# Editing a nanobody against a CRM domain-containing protein

The target is a CRM domain-containing protein from Methanosarcinaceae.

Target sequence: MDKVKLYTLKKESVNLTPLLSVGKNGMADSVIEELKKQLKVKKLVKVRIHKNSGESDDMKQAATELAEKCNAQVVDVRGRTVTLYKQ

Starting nanobody, numbered sequentially: EVQLVESGGGLVQPGRSLTLSCAASGFTSRYYPMGWYRQAPGKQRELVALIYTGGINYADSVKGRFTISRDNAKNSIYLQMNSLRPEDTALYYCAKTKEFPLFSYDPDDFYWGQGTQVTVSS

A model of the two together, with the target as the first chain:
């Protein structure tokens, strides 16, 4: 994915409603599998990440971990939301 | 300060293997697309391999012969180069995108190491 496509996806991300929320203790297998399913269908998915980990949440770290588990790319991080893209 | 230090280059015969390493400091490697580019004399710098959370991209000319990997504990990336050919001769650069999130193949969007020379010659 090149820089122009990434910028376009970031613009589209602004208007997305979070499809899922990730709760305390992060990224249970069932949540990750549902996210993978949604990414396969929708390609671009926004996720809310709740602050329940018991440690200070670095959104860069959380977004990266989620992206790794889903084999997807981070397009945008805004507040407590992460937008993921899967080709 | 972002630093990328390449090592492992050398002179080898065609058909042999080398492993390149890139030690990263000043940032967490895991968060960024990182990869290898190469530049032969008189040619433009070209992508060899890029690793990111969505997968790995290889240049067509190296698919099946080269393997990029990342070790998050060592904050490093590697390039295993097998079945080396004379046309693989180049200065190999480690690359890291300038910001998070950013995905790009544009050389202007990367920080670069100093490069390590790979020479494949009979």
């Amino acid at each position: 994915m090149d820089k122009v496509k990434l910028y376009t996806l970031k613009k589209e991300s602004v208007n997305l409603t979070p499809l899922l929320s990730v709760g305390k203790n992060g990224m249970a297998d069932s949540v990750i599998e549902e996210l993978k399913k949604q990414l396969k269908v929708k390609k671009l998915v926004k996720v809310r990440i709740h602050k329940n980990s018991g440690e200070s949440d670095d959104m860069k770290q959380a977004a990266t971990e989620l992206a790794e588990k889903c084999n997807a790319q981070v397009v945008d991080v805004r507040g407590r939301t992460v937008t993921l893209y899967k080709q | 300060e972002v630093q990328l230090v390449e090592s492992g280059g050398g002179l080898v015969q065609p058909g042999r293997s080398l492993t390149l390493s890139c030690a990263a400091s000043g940032f967490t490697s895991r968060y960024y697309p990182m990869g290898w580019y190469r530049q032969a004399p008189g040619k433009q710098r070209e992508l060899v391999a890029l690793i990111y959370t969505g997968g790995i991209n290889y240049a067509d000319s190296v698919k099946g012969r080269f393997t990029i990997s990342r070790d998050n504990a060592k904050n490093s990336i590697y390039l295993q180069m097998n079945s080396l050919r004379p046309e693989d001769t180049a200065l190999y650069y480690c690359a890291k995108t300038k910001e998070f999130p950013l995905f790009s193949y544009d050389p202007d969007d990367f920080y670069w190491g100093q490069g390590t020379q790979v020479t494949v010659s009979s």

All structures and outcomes here come from computational predictions, not from measurements.

## Design 1: G54F

Problem: In the binder's CDR2 loop, G54 makes a backbone-to-backbone hydrogen bond with target A72. What does G54F do?

Solution: Predicted binding is greatly reduced, and the binder cannot be placed reliably. A ring may not fit where the backbones come so close. The starting sequence remains the working design.

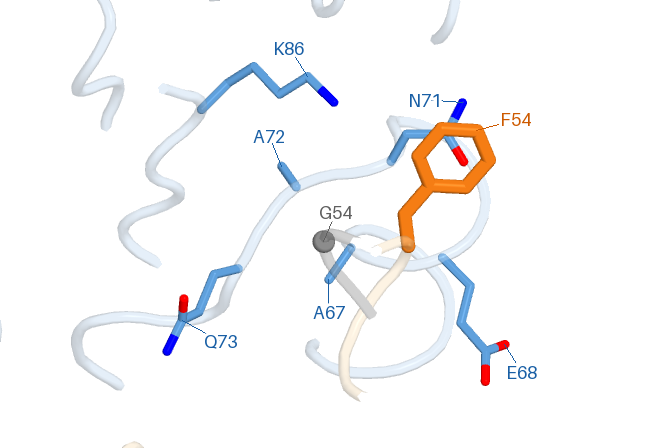
G54F overlaid on the earlier pose near target N71, A72 and Q73, with the old residue gray, the new one orange and target residues blue. Each close-up shows one of several predicted models, with close polar atoms joined by dashes; the description keeps to bonds found in a majority of the models.

## Design 2: G54V+F103V+D109R

Problem: G54 bonds to target A72. In CDR3, F103 rests against target M1 and Q73, and D109 forms a salt bridge with target K3. How does G54V+F103V+D109R fare?

Solution: It reduces predicted binding and leaves the pose uncertain. Crowding, a lost ring or charge repulsion could each contribute.

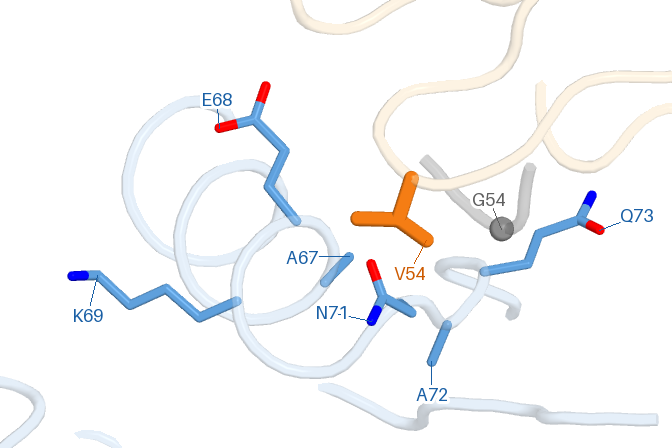
G54V on the earlier pose, near target N71, A72 and Q73.

## Design 3: D109G

Problem: D109G removes the acidic side chain that pairs with target K3. What follows?

Solution: Predicted binding is sharply reduced, with no dependable pose. The salt bridge may help here, though charge alone cannot explain why the design containing D109R suffers less.

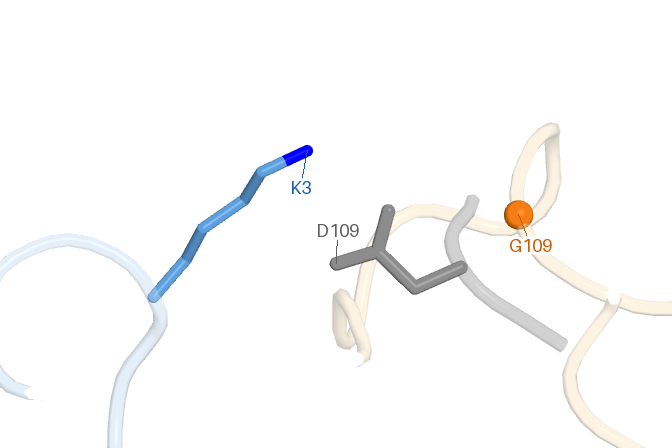
D109G beside target K3.

## Design 4: S104I

Problem: S104 in CDR3 only grazes target M1 and K3. What happens with the larger, hydrophobic side chain of S104I?

Solution: Predicted binding drops steeply, and no reliable placement emerges. A small residue may matter here for fit or loop shape.

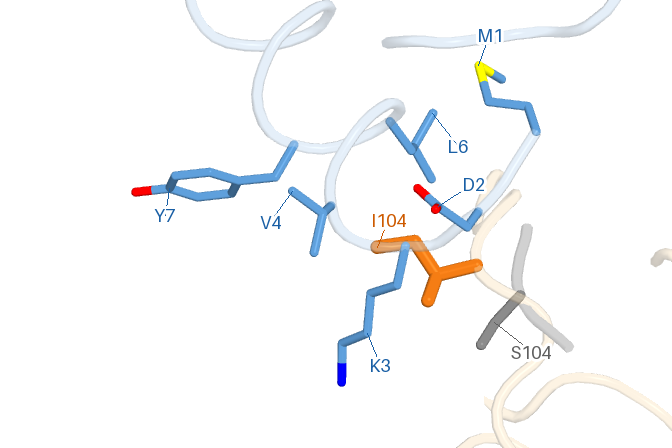
S104I on the earlier pose, near target M1, K3 and L6.

## Design 5: Y31M+Y32F+S104N

Problem: In CDR1, Y31 lies against target helix residues K60, Q61 and T64, while Y32 hydrogen-bonds to that lysine. S104 skims target M1 and K3. What comes of Y31M+Y32F+S104N?

Solution: The result is a large reduction in predicted binding and an unresolved pose. Losing the Y31 ring or Y32 hydroxyl could be responsible, as could enlarging S104.

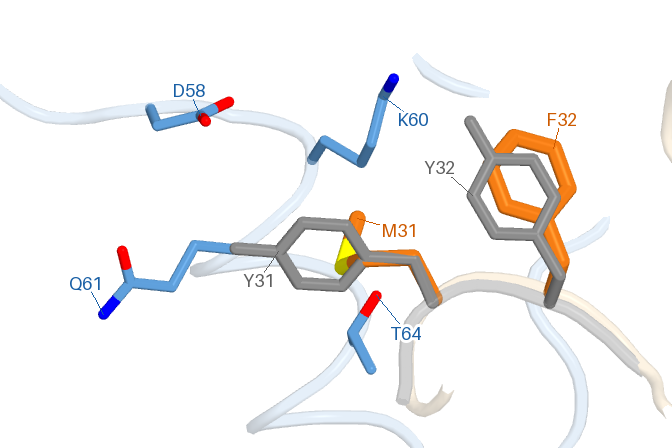
Y31M and Y32F on the earlier pose, near target K60, Q61 and T64.

## Design 6: P101L+F103R+Y105F

Problem: Within CDR3, P101 touches target V74, F103 meets target M1 and Q73, and Y105 also contacts M1. What does P101L+F103R+Y105F change?

Solution: Predicted binding is improved, making this the working design. L101 spans target strand residues V74, V75 and D76, and F105 covers target M1, D2 and L6. R103 forms a salt bridge with target D76 but sits against the similarly charged K10.

Elsewhere, binder N57 gains a hydrogen bond to the target's M1 backbone, and L102 meets target L6. The bonds from T53 and G54 to target A72 disappear, as does the D109 salt bridge. Broader hydrophobic packing may outweigh those losses, though no single edit can be credited.

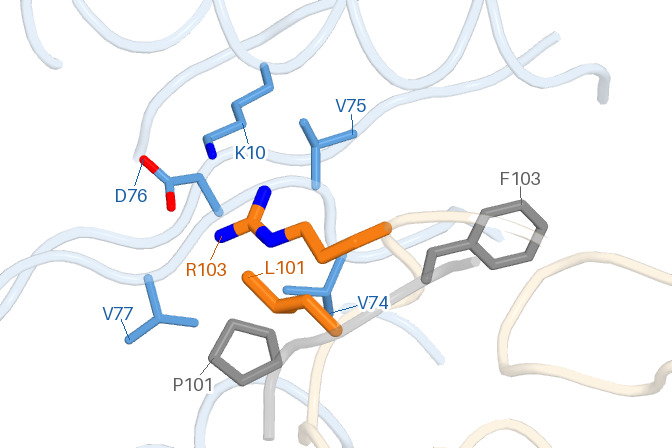
F103R and P101L near target K10, V74 and D76, with the old binder overlaid on the new pose.

## Design 7: R30K+G54Y+F105Y

Problem: R30 in CDR1 contacts target T64 and forms a salt bridge with target E68. G54 now just brushes target N71, A72 and Q73, while F105 covers target M1, D2 and L6. How does R30K+G54Y+F105Y compare?

Solution: Predicted binding is much reduced, without a trustworthy pose. Bulk at position 54 is again a suspect, alongside the shorter lysine and restored hydroxyl.

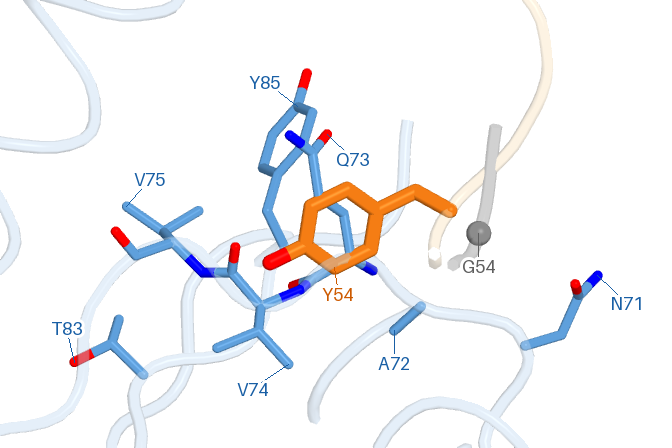
G54Y on the earlier pose, near target N71, A72 and Q73.

## Design 8: G54S+L101M+R103Q

Problem: G54 sits by target A72, L101 follows target V74 to D76, and R103 pairs with that aspartate. What is the effect of G54S+L101M+R103Q?

Solution: It strongly reduces predicted binding, and placement is uncertain. Glutamine cannot keep the salt bridge, but replacing glycine or leucine may matter as much.

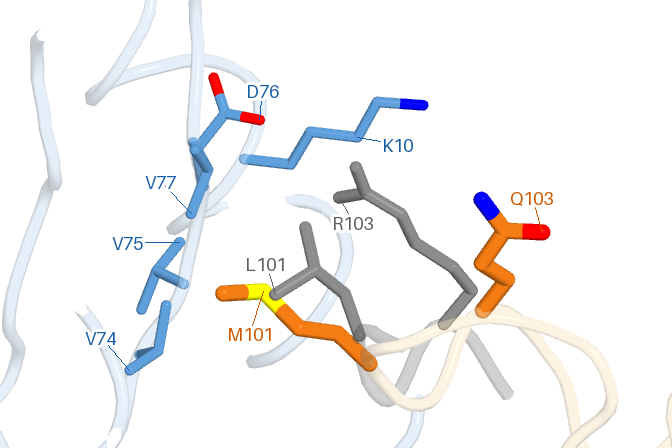
L101M and R103Q on the earlier pose, near target K10, V74 and D76.

## Design 9: L101F

Problem: L101 lies along target V74, V75 and D76. What happens when L101F makes it aromatic?

Solution: Predicted binding improves, and L101F joins the working design. The ring contacts target V74, D76 and V77, and its broad face probably suits the valines. Binder Y32 now leans on target K60, F100 reaches target M59, and the L102 backbone hydrogen-bonds to target K10. R103 loses both its salt bridge and its close approach to K10, which may ease repulsion.

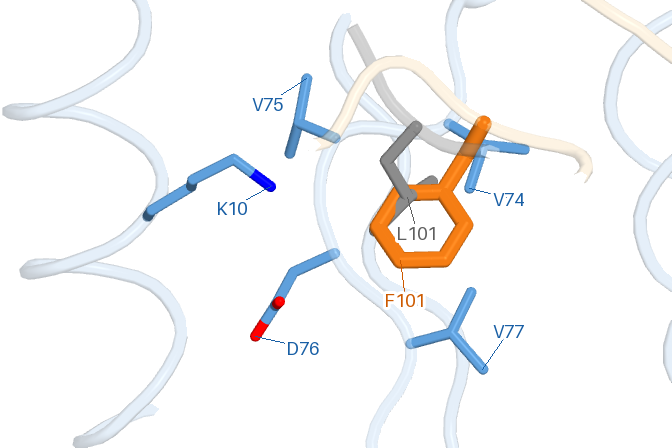
L101F beside target V74, D76 and V77.

## Design 10: Y52P+F101G+R103F

Problem: Y52 in CDR2 rests on target Q73, F101 covers the target's strand, and R103 lightly touches target L6 and K10. Where does Y52P+F101G+R103F lead?

Solution: Predicted binding is heavily reduced, with no clear pose. Removing the F101 ring is a plausible cause, and proline may also distort CDR2.

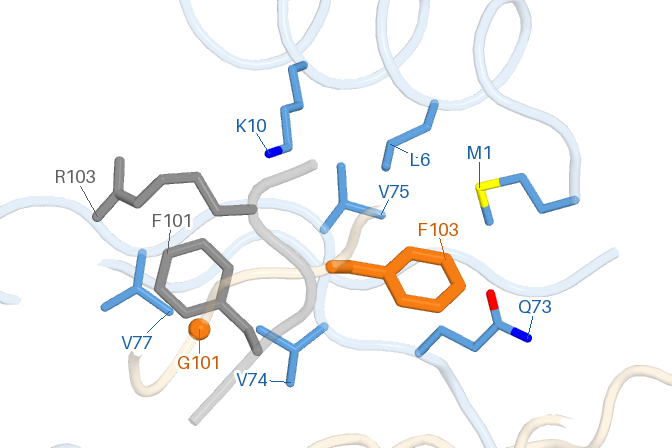
F101G and R103F near target L6, K10, V74 and V77.

## Design 11: Y31H+Y52S+R103W

Problem: Y31 contacts target K60, Q61 and T64, Y52 meets target Q73, and R103 grazes target L6 and K10. What about Y31H+Y52S+R103W?

Solution: A large loss of predicted binding follows, and the pose is unreliable. Shrinking both tyrosines may cost packing, or tryptophan may be hard to accommodate.

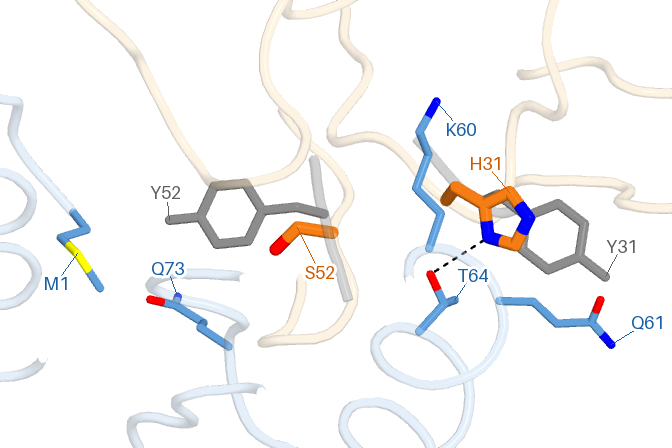
Y31H and Y52S near target K60, T64 and Q73.

## Design 12: Y52Q

Problem: Y52Q swaps the ring against target Q73 for a flexible amide. How does the design respond?

Solution: The edit improves predicted binding and enters the working design. Q52 still rests against target Q73, so the contacts do not explain the gain.

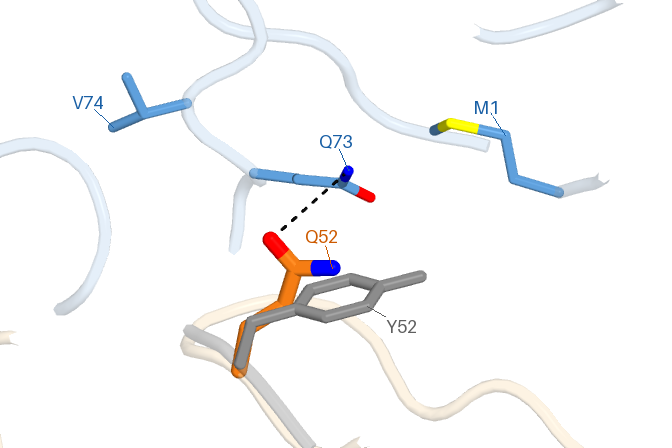
Y52Q beside target M1, Q73 and V74.

## Design 13: T53Q+F100M+R103S

Problem: T53 in CDR2 touches target A67 and E68. In CDR3, F100 nestles among target M59, K60, A63 and V77, and R103 skims target L6 and K10. What does T53Q+F100M+R103S do?

Solution: Predicted binding is greatly reduced. Q53 contacts target T64 and A67, M100 keeps only target K60 and V77, and S103 stays peripheral. F101 gains target V75, but L102 loses its hydrogen bond. Thinner packing at position 100 may contribute, though that edit is not isolated.

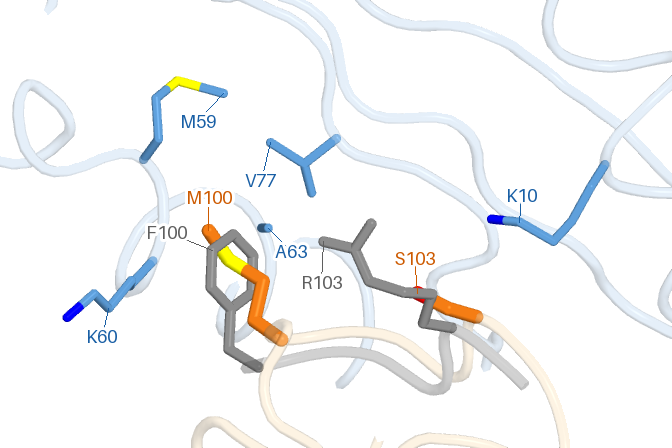
F100M and R103S near target K10, M59, A63 and V77.

## Design 14: S104V

Problem: S104 now makes only glancing contact with target L6. Does S104V make a difference?

Solution: Predicted binding is sharply reduced. V104 hardly engages target L6 either, and F105 gains contact with target M1, so the contacts offer no explanation. As with isoleucine, a branched hydrophobic residue may suit the loop poorly.

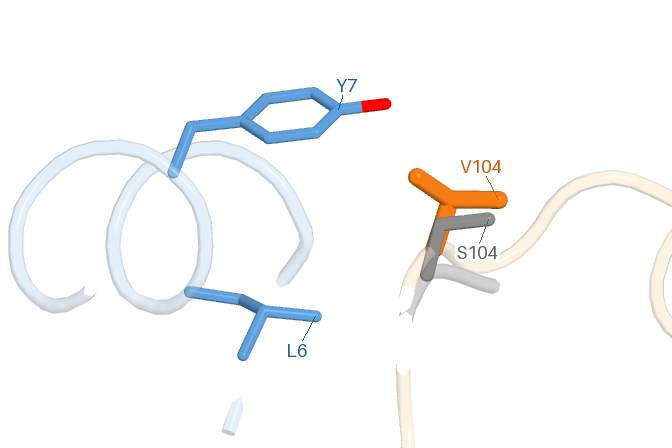
S104V beside target L6 and Y7.

## Design 15: F101G

Problem: F101 lies against target V74, D76 and V77. What does F101G do by itself?

Solution: It greatly reduces predicted binding, leaving no credible pose. Glycine probably sacrifices packing on the strand and loosens the loop.

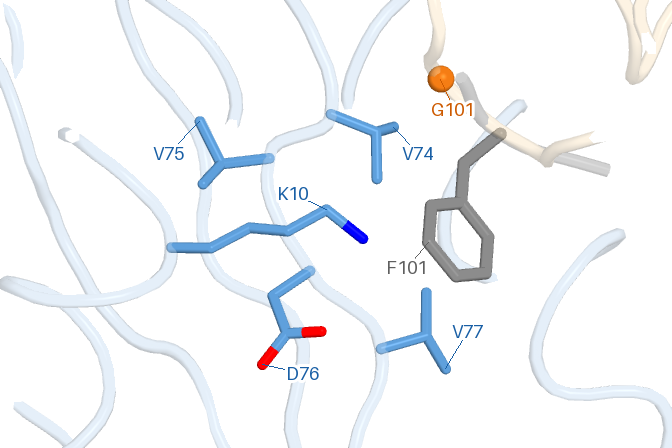
F101G beside target V74, D76 and V77.

## Design 16: T53H

Problem: T53 sits against target helix residues A67 and E68. How does T53H fare?

Solution: Predicted binding is essentially unchanged, and the working design keeps threonine. Histidine touches the same residues, suggesting some room for variation.

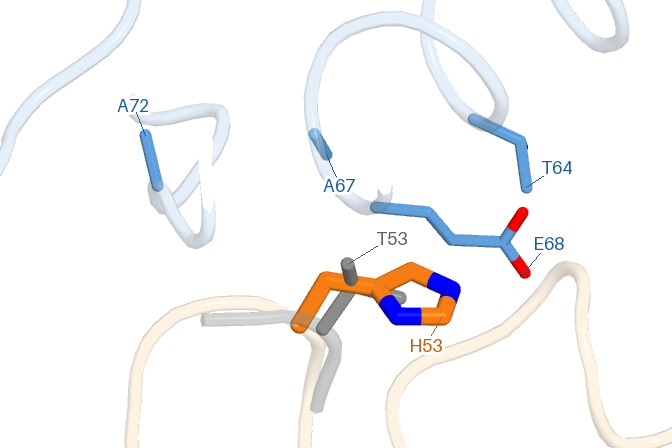
T53H beside target A67 and E68.

## Design 17: Y31H

Problem: Y31 stretches across target K60, Q61 and T64. What happens with Y31H alone?

Solution: Predicted binding falls steeply, and the binder has no reliable placement. The smaller, more polar ring probably covers this helix less well.

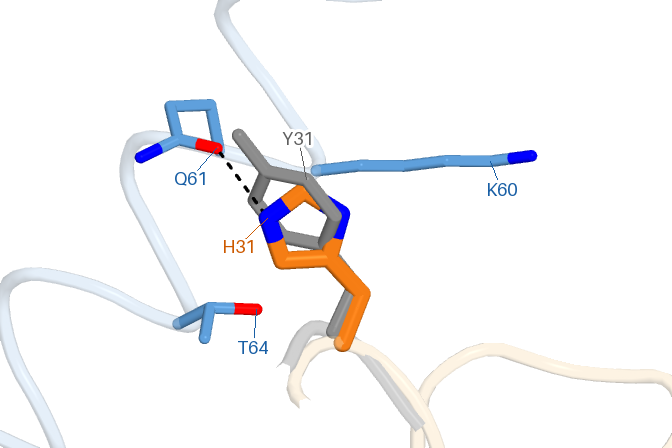
Y31H beside target K60, Q61 and T64.

## What this target wants from a binder

The best design carries Y52Q+P101F+F103R+Y105F. Its predicted binding is greatly improved over the start, with moderate confidence in the modelled interface.

Final sequence: EVQLVESGGGLVQPGRSLTLSCAASGFTSRYYPMGWYRQAPGKQRELVALIQTGGINYADSVKGRFTISRDNAKNSIYLQMNSLRPEDTALYYCAKTKEFFLRSFDPDDFYWGQGTQVTVSS

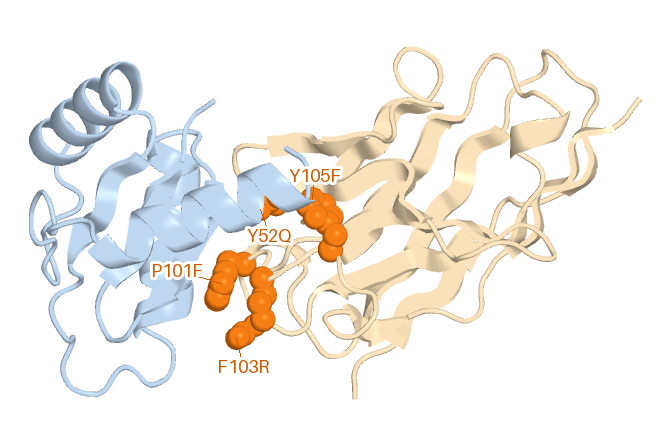
The final complex, with the target pale blue, the binder pale orange and side chains changed from the start as orange spheres.

The predictions favor hydrophobic CDR3 side chains: F101 on the target's V74 to V77 strand, F100 between that strand and the neighboring helix, and L102 and F105 around target L6. Evidence is clearest at binder position 101, where phenylalanine outperforms leucine and glycine.

Along the target helix, the favored design keeps aromatic Y31 and Y32, with positively charged R30 pairing with target E68. In CDR2, predictions prefer glutamine to tyrosine at 52 and accept threonine or histidine at 53, while polar N57 bonds to the target's backbone.

They argue against histidine at binder position 31, glycine at 101, and valine or isoleucine in place of S104. Keeping G54 and D109 also looks prudent, although each is edited alone only in the starting design, before its hydrogen bond or salt bridge is lost.